Biochemist: Which surface of the target, a YugN-like family protein from Brevibacillus, does this 64-residue minibinder cover?

The target's sequence is: MQLECNTLVGMIQPLWYVEKTLLEQGFHRSKSQDSPTYNARIYDSSTGMTYNLQIPTRHTVPKECENEETIKIGSPYLKLKTALRTSQEDLLIPRAIKAAAEHKLAEIADYLSKPHQQTGK

The starting binder is: NNPRRGEIWYLLYNDKKDGLPVRDFARARIMVRKYFPGVRFRVLSIFRRRHEGEDYAIIRFRVR

Modelled complex:
């Protein structure tokens, strides 16, 4: 299931800042060599199902004046992780799981919208 | 279902299902042990959310 978070999708930020923020929020970086993908696992105690929240990124063109690597945040994806099923079942994702994922994404977008150095705090 | 060492997991816990809300780390550890028996872990944080009149705890923990 592709999630919509207009405040996060398309955001361009330094890779170090995005990775720091996502790791602090409980995401793990996949071993992808081309572009980082960040994953969080969500276990629903009510159903016994496990979900994977994926945040894909892609590299952007470097700025002329800066040698800092930047990424563009892609559309988050919520997927059922458990069971022996080989096909996706996005219609089985409970509203509470979707809402929890969307609230977390909005929280991340808020963090990333702040200056990446916190002066005065 | 098979958490790997070093992974961070979110445990979503609905108060209506199991009765007592999770508000502190001691209760969070009890709930993680219940749903992940035999797993070594450290609780990192607890967040509470309300959605459509239901209260949830989101327990973030690292597998050790």
């Amino acid at each position: 299931m592709q999630l919509e978070c207009n405040t996060l999708v398309g955001m361009i930020q330094p890779l170090w800042y995005v990775e720091k923020t996502l790791l602090e929020q409980g995401f793990h970086r996949s071993k992808s060599q081309d572009s980082p993908t960040y994953n969080a696992r969500i276990y629903d105690s009510s159903t016994g199902m496990t979900y994977n929240l994926q945040i894909p990124t892609r590299h952007t063109v470097p700025k002329e004046c800066e040698n800092e690597e930047t990424i563009k945040i892609g559309s988050p994806y919520l997927k059922l992780k458990t069971a022996l099923r080989t096909s996706q079942e996005d219609l089985l994702i409970p509203r509470a799981i979707k809402a929890a994922a969307e609230h977390k994404l909005a929280e991340i977008a808020d963090y990333l919208s702040k200056p990446h150095q916190q002066t005065g705090k | 279902n098979n958490p790997r060492r070093g992974e961070i997991w979110y445990l979503l816990y609905n108060d209506k299902k199991d009765g007592l809300p999770v508000r502190d780390f001691a209760r969070a550890r009890i709930m993680v042990r219940k749903y992940f028996p035999g797993v070594r872990f450290r609780v990192l944080s607890i967040f509470r959310r309300r959605h459509e009149g239901e209260d949830y705890a989101i327990i973030r923990f690292r597998v050790r």

Structural biologist: It covers an exposed strand, nearby loops and one face of a helix. Binder Y10 and L12, in the first strand, form backbone hydrogen bonds with target R41, Y43 and S45, while binder W9, L11, Y35 and F36 gather around target Y43. The binder's second and third strands meet the target helix at A96, A99 and A100. All structures and binding outcomes here are computed, and none has been checked by experiment.

Biochemist: What does Y56L do in the binder's third strand?

Structural biologist: It ranks about level with the start. Y56 rests against target A96, whereas the smaller leucine only grazes it, so that contact seems to contribute little. The start remains the working design, the best so far, on which each mutant is built and against which it is judged.

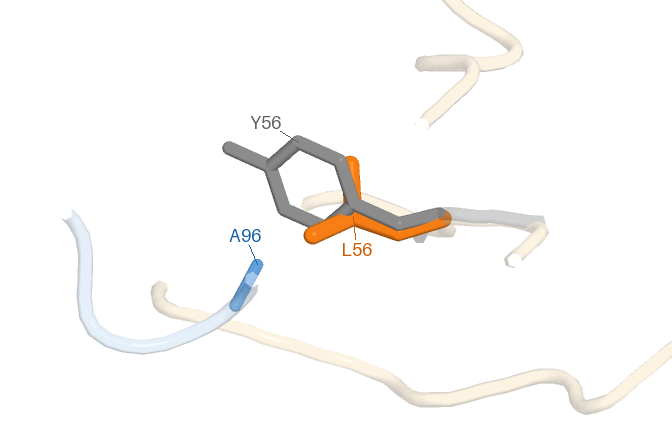
Y56L beside target A96, with the old binder laid onto the new pose, the old side chain gray, the new one orange and the target residue blue. In every panel, a dashed line is a polar contact in that particular model; the description keeps to bonds found in a majority of the models.

Biochemist: And V32I, in the binder's helix?

Structural biologist: Predicted affinity is essentially unchanged, so V32 stays. Neither side chain makes lasting contact with the target. Binder Y56 loses its packing against target A96, again at no apparent cost.

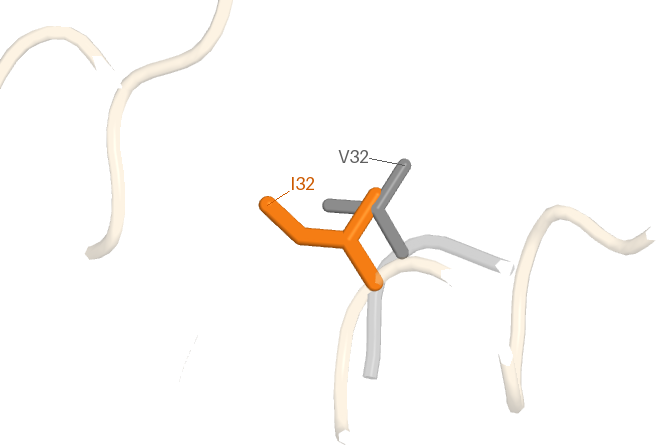
V32I, with no target residue near enough to be drawn.

Biochemist: What about reversing a charge in the third strand with R60E?

Structural biologist: That comes out even, and R60 is retained. The arginine donates a hydrogen bond to the backbone of target E24, while glutamate instead forms a salt bridge with target K104. One polar interaction plausibly compensates for the other.

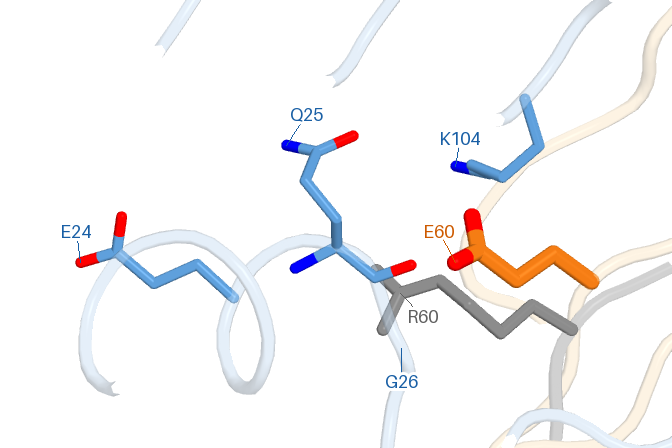
R60E with target E24, Q25, G26 and K104.

Biochemist: How does E7K, a charge reversal in the first strand, fare?

Structural biologist: It is expected to reduce affinity and is dropped. E7 lies against target H28 and forms a salt bridge with target R41. The mutant cannot be placed reliably, so its contacts are unknown, but lysine would presumably turn attraction to R41 into repulsion.

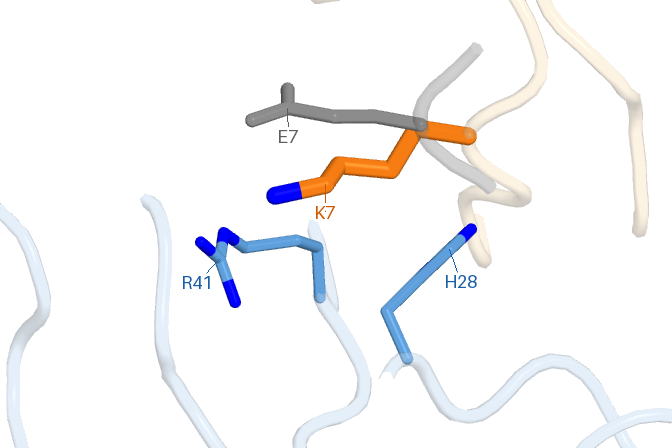
E7K with target H28 and R41.

Biochemist: What happens with L12A and K17R together?

Structural biologist: The pair ranks lower, and neither edit is kept. Binder L12 bonds through its backbone to target Y43 and S45 and nestles against D44 and I97, while binder K17, in a loop, touches target S46. The mutant's binding arrangement is uncertain. Lost leucine packing could contribute, but this comparison cannot separate the edits.

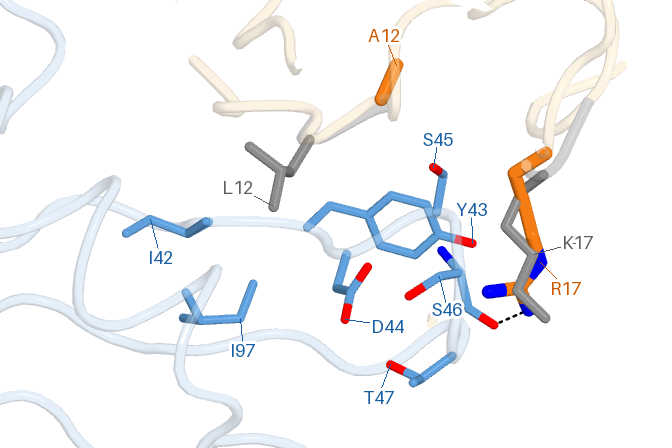
L12A and K17R with target I42 through T47 and I97.

Biochemist: Back at position 7, what does E7D give?

Structural biologist: Roughly a tie, so E7 stays. The shorter aspartate gives up the salt bridge, touches target G26 and bonds through its backbone to target R41. The binder shifts, with I8 moving from target G26 to R41, and W9 leaving target R41 and Y43 to hydrogen-bond with the Q25 backbone. The backbone of binder R4 also reaches R41. These new contacts may offset the losses.

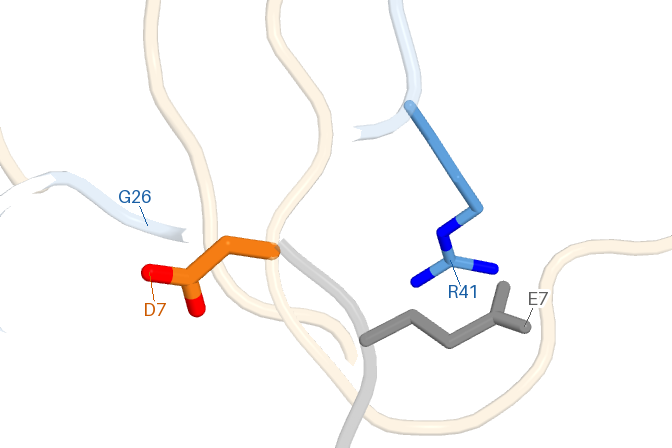
E7D with target G26 and R41, the old binder laid onto the new pose.

Biochemist: And L12A by itself?

Structural biologist: The prediction hardly moves, and L12 is retained. Alanine loses the packing against target D44 and I97 but preserves the backbone bonds to Y43 and S45, suggesting that the backbone matters most here. Trimming this side chain therefore does not alone account for the earlier pair's decline.

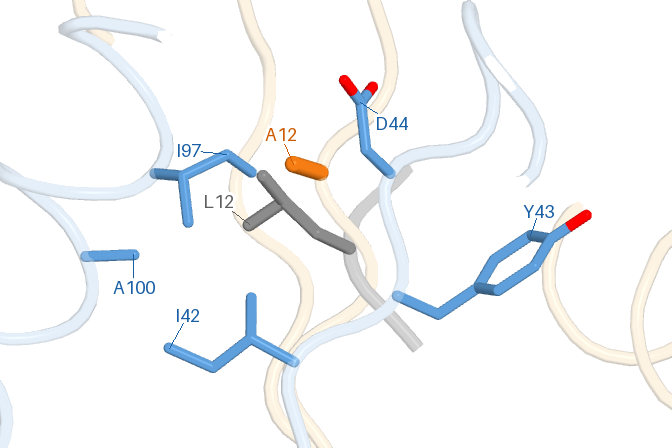
L12A with target I42, Y43, D44, I97 and A100.

Biochemist: What about its neighbor, with L11Y?

Structural biologist: That mutant comes out far behind in the prediction and is discarded. L11 sits against target Y43, and with tyrosine no dependable bound arrangement emerges. Since binder W9, Y35 and F36 also surround Y43, there may be no room for a larger ring with a polar hydroxyl.

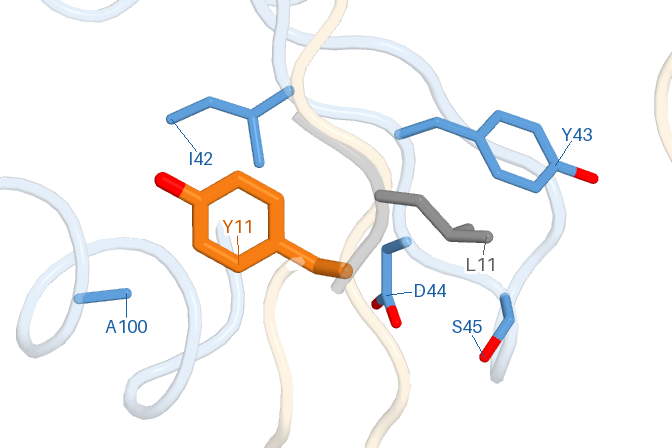
L11Y laid onto the earlier design's pose, with target I42 through S45 and A100.

Biochemist: How does the loop edit K17H compare?

Structural biologist: It ranks about the same and is not adopted. Histidine keeps the lysine's contact with target S46 and adds a hydrogen bond to the S45 backbone. Such a bond may gain little because it replaces bonds to water.

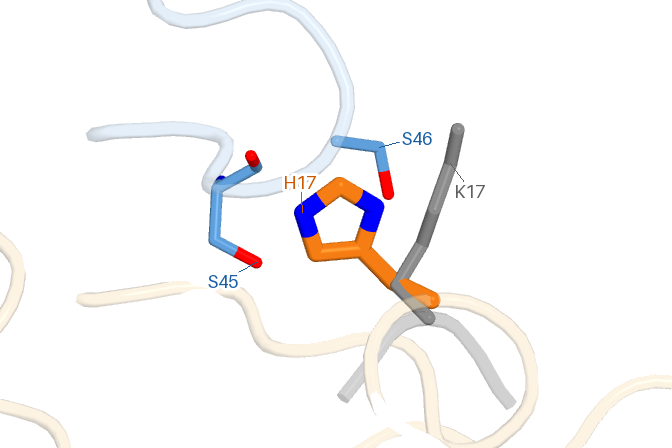
K17H with target S45 and S46.

Biochemist: What does Y13V do in the first strand?

Structural biologist: It is expected to enhance affinity, and V13 enters the working design. Both residues merely brush target S45, so the contacts do not explain the gain. Valine's branched side chain favors strand geometry and might steady this segment.

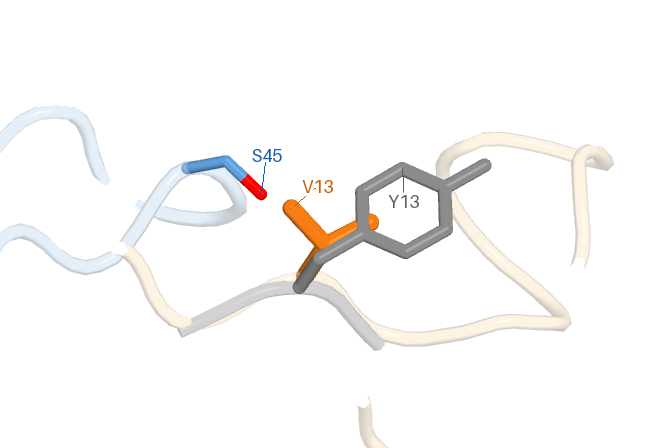
Y13V beside target S45.

Biochemist: With V13 in place, what about D18I in the loop?

Structural biologist: It ranks far lower, so D18 stays. The aspartate hydrogen-bonds to target S45, which an isoleucine side chain cannot do, and the mutant has no trustworthy placement. Replacing a small charged residue with a branched hydrophobic one could also distort the loop.

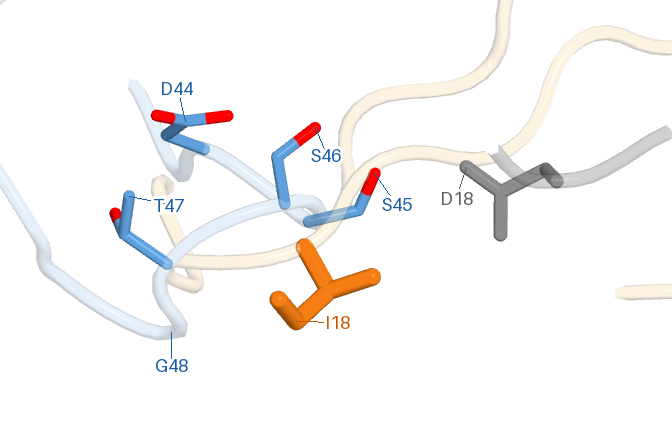
D18I laid onto the earlier design's pose, with target D44 through G48.

Biochemist: And D18I combined with F36M?

Structural biologist: This is expected to reduce affinity sharply as well, and both edits are left out. Binder F36, in the loop after the helix, leans on target Y43, and D18 bonds to S45, but where the mutant sits is unclear. D18I alone causes a large drop, so methionine's own effect is unknown, beyond its offering no rescue.

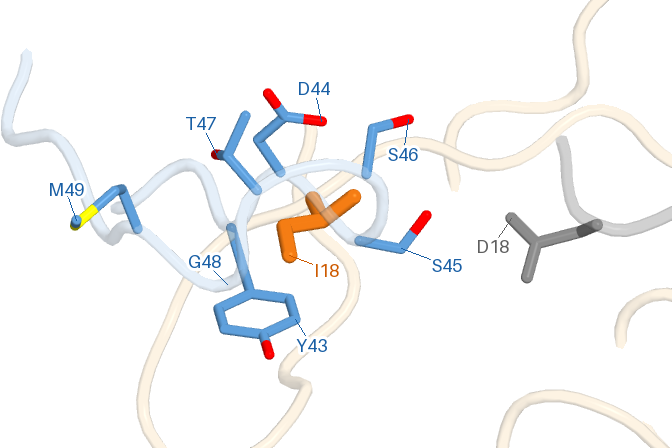
D18I in the mutant also carrying F36M, laid onto the earlier design's pose, with target Y43 through M49.

Biochemist: What does R49F do in the second strand?

Structural biologist: It comes out far ahead in the prediction and joins V13 in the working design. Arginine contacts only target H103, whereas phenylalanine covers A99, A100 and H103. The small alanines leave a shallow nonpolar patch on the helix, which probably suits a flat ring better than a flexible, charged chain. Elsewhere, binder E7 gains packing against target R41, and binder I8 a backbone hydrogen bond to it.

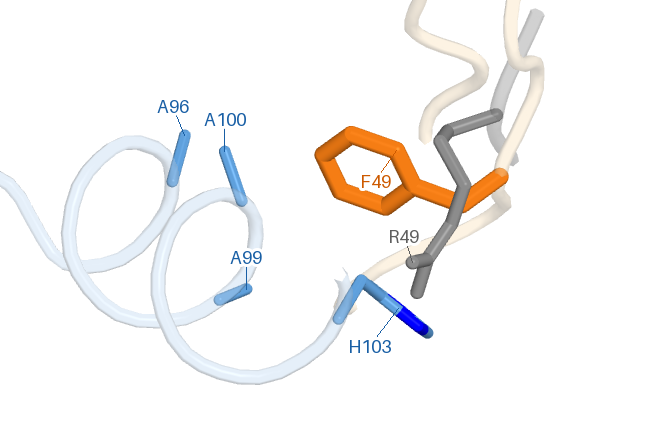
R49F with target A96, A99, A100 and H103.

Biochemist: How about F47L and I58L, in the second and third strands?

Structural biologist: Together they rank higher, and both are carried forward. Binder position 47 keeps its contact with target H103, position 58 keeps A100, and each leucine also reaches target K104, perhaps fitting along its hydrocarbon stem. Neither edit can be credited alone. Binder R60 gains contact with target Q25, while D18 loses its bond to target S45, so losing that bond probably does not fully explain D18I.

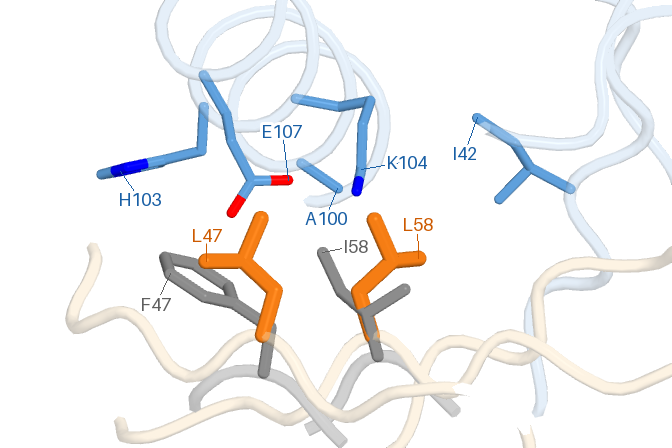
F47L and I58L with target I42, A100, H103, K104 and E107.

Biochemist: What comes of K17R with R64N?

Structural biologist: There is no appreciable change in rank, and neither is kept. Arginine touches target S46 just as lysine does, and the binder's terminal position 64 has no persistent target contact either way. K17R thus looks tolerable in this background, and the contacts leave its earlier result with L12A unexplained.

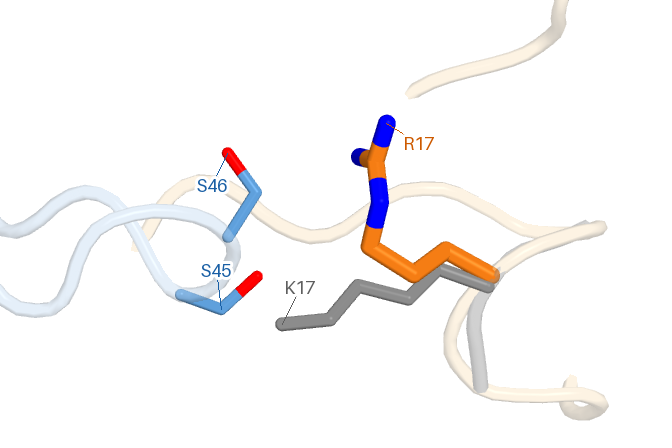
K17R with target S45 and S46.

Biochemist: And a nonpolar residue there, K17L?

Structural biologist: Expected affinity holds steady, so K17 remains. Leucine also lies against target S46, which suggests that this contact needs no positive charge.

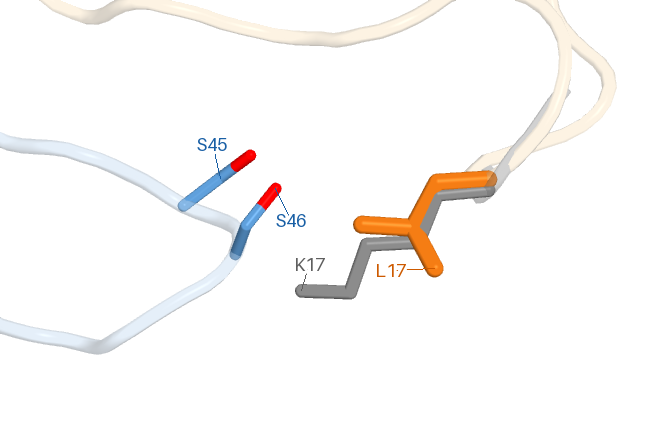
K17L with target S45 and S46.

Biochemist: What does N1I do at the binder's amino terminus?

Structural biologist: It ranks alongside the working design, which keeps N1. Asparagine touches target Y43 and hydrogen-bonds to T50, while isoleucine retains only the Y43 contact. A bond from a potentially mobile chain end may be worth little.

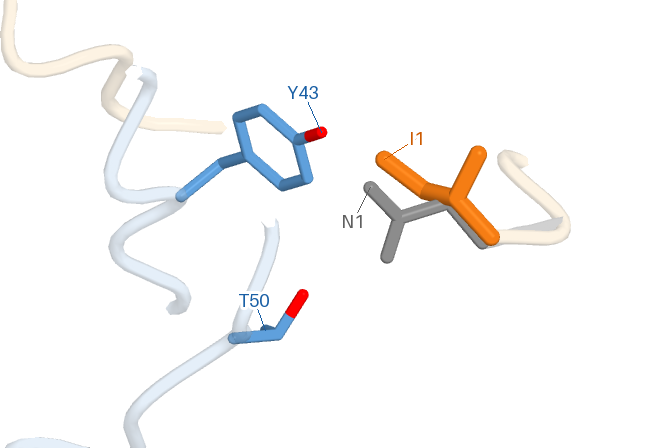
N1I with target Y43 and T50.

Biochemist: And N14D, in the first strand?

Structural biologist: The prediction puts it neither ahead nor behind, so N14 stays. Both residues only skim target S45, and the added charge appears to find no partner.

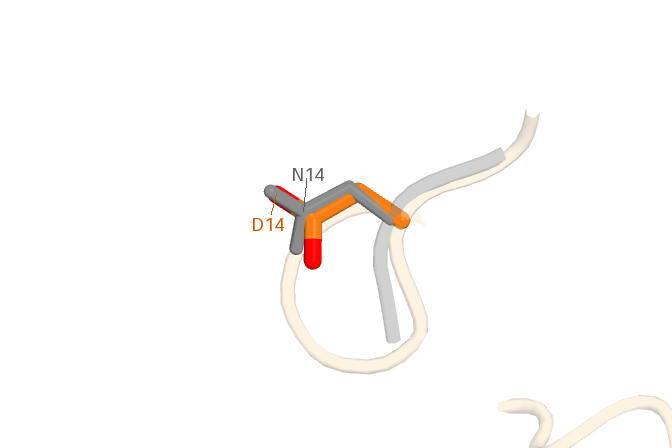
N14D, with no target residue close enough to be drawn.

Biochemist: Which design ranks highest overall?

Structural biologist: The one carrying Y13V, F47L, R49F and I58L. It ranks far higher than the start, and its interface is predicted with confidence.

Its sequence is: NNPRRGEIWYLLVNDKKDGLPVRDFARARIMVRKYFPGVRFRVLSILRFRHEGEDYALIRFRVR

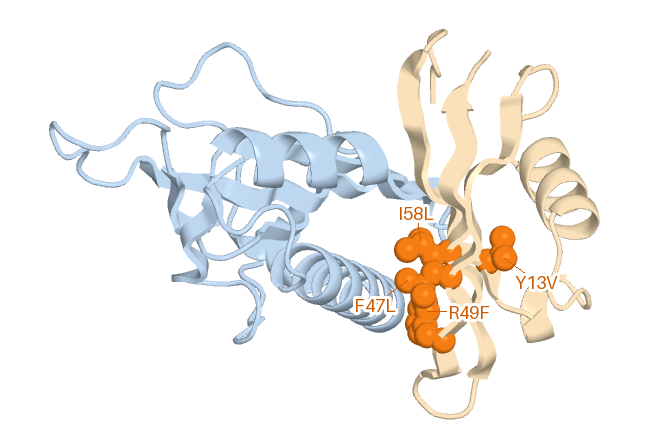
The whole final complex, with the target pale blue, the binder pale orange and side chains that differ from the start as orange spheres.

Biochemist: So what does this target want from a binder?

Structural biologist: The predictions favor a paired strand with nonpolar packing beside it. Binder I8, Y10 and L12 supply backbone bonds along target R41 to S45, while W9, L11, Y35 and F36 enclose target Y43. Valine is preferred to tyrosine at binder position 13, possibly for strand shape. Against the target helix, the largest predicted gain comes from an aromatic ring at binder position 49, covering A99, A100 and H103. Leucines at 47 and 58, favored as a pair, extend that packing to target K104.

The predictions also favor an acidic residue at binder position 7 near target R41, leucine at 11 and aspartate at 18. They argue against lysine at 7, tyrosine at 11, isoleucine at 18 and the combination of L12A with K17R. Binder positions 1, 14, 17, 32, 56 and 60 otherwise appear tolerant of the residues tried, and adding or exchanging a peripheral polar contact is expected to do little for affinity.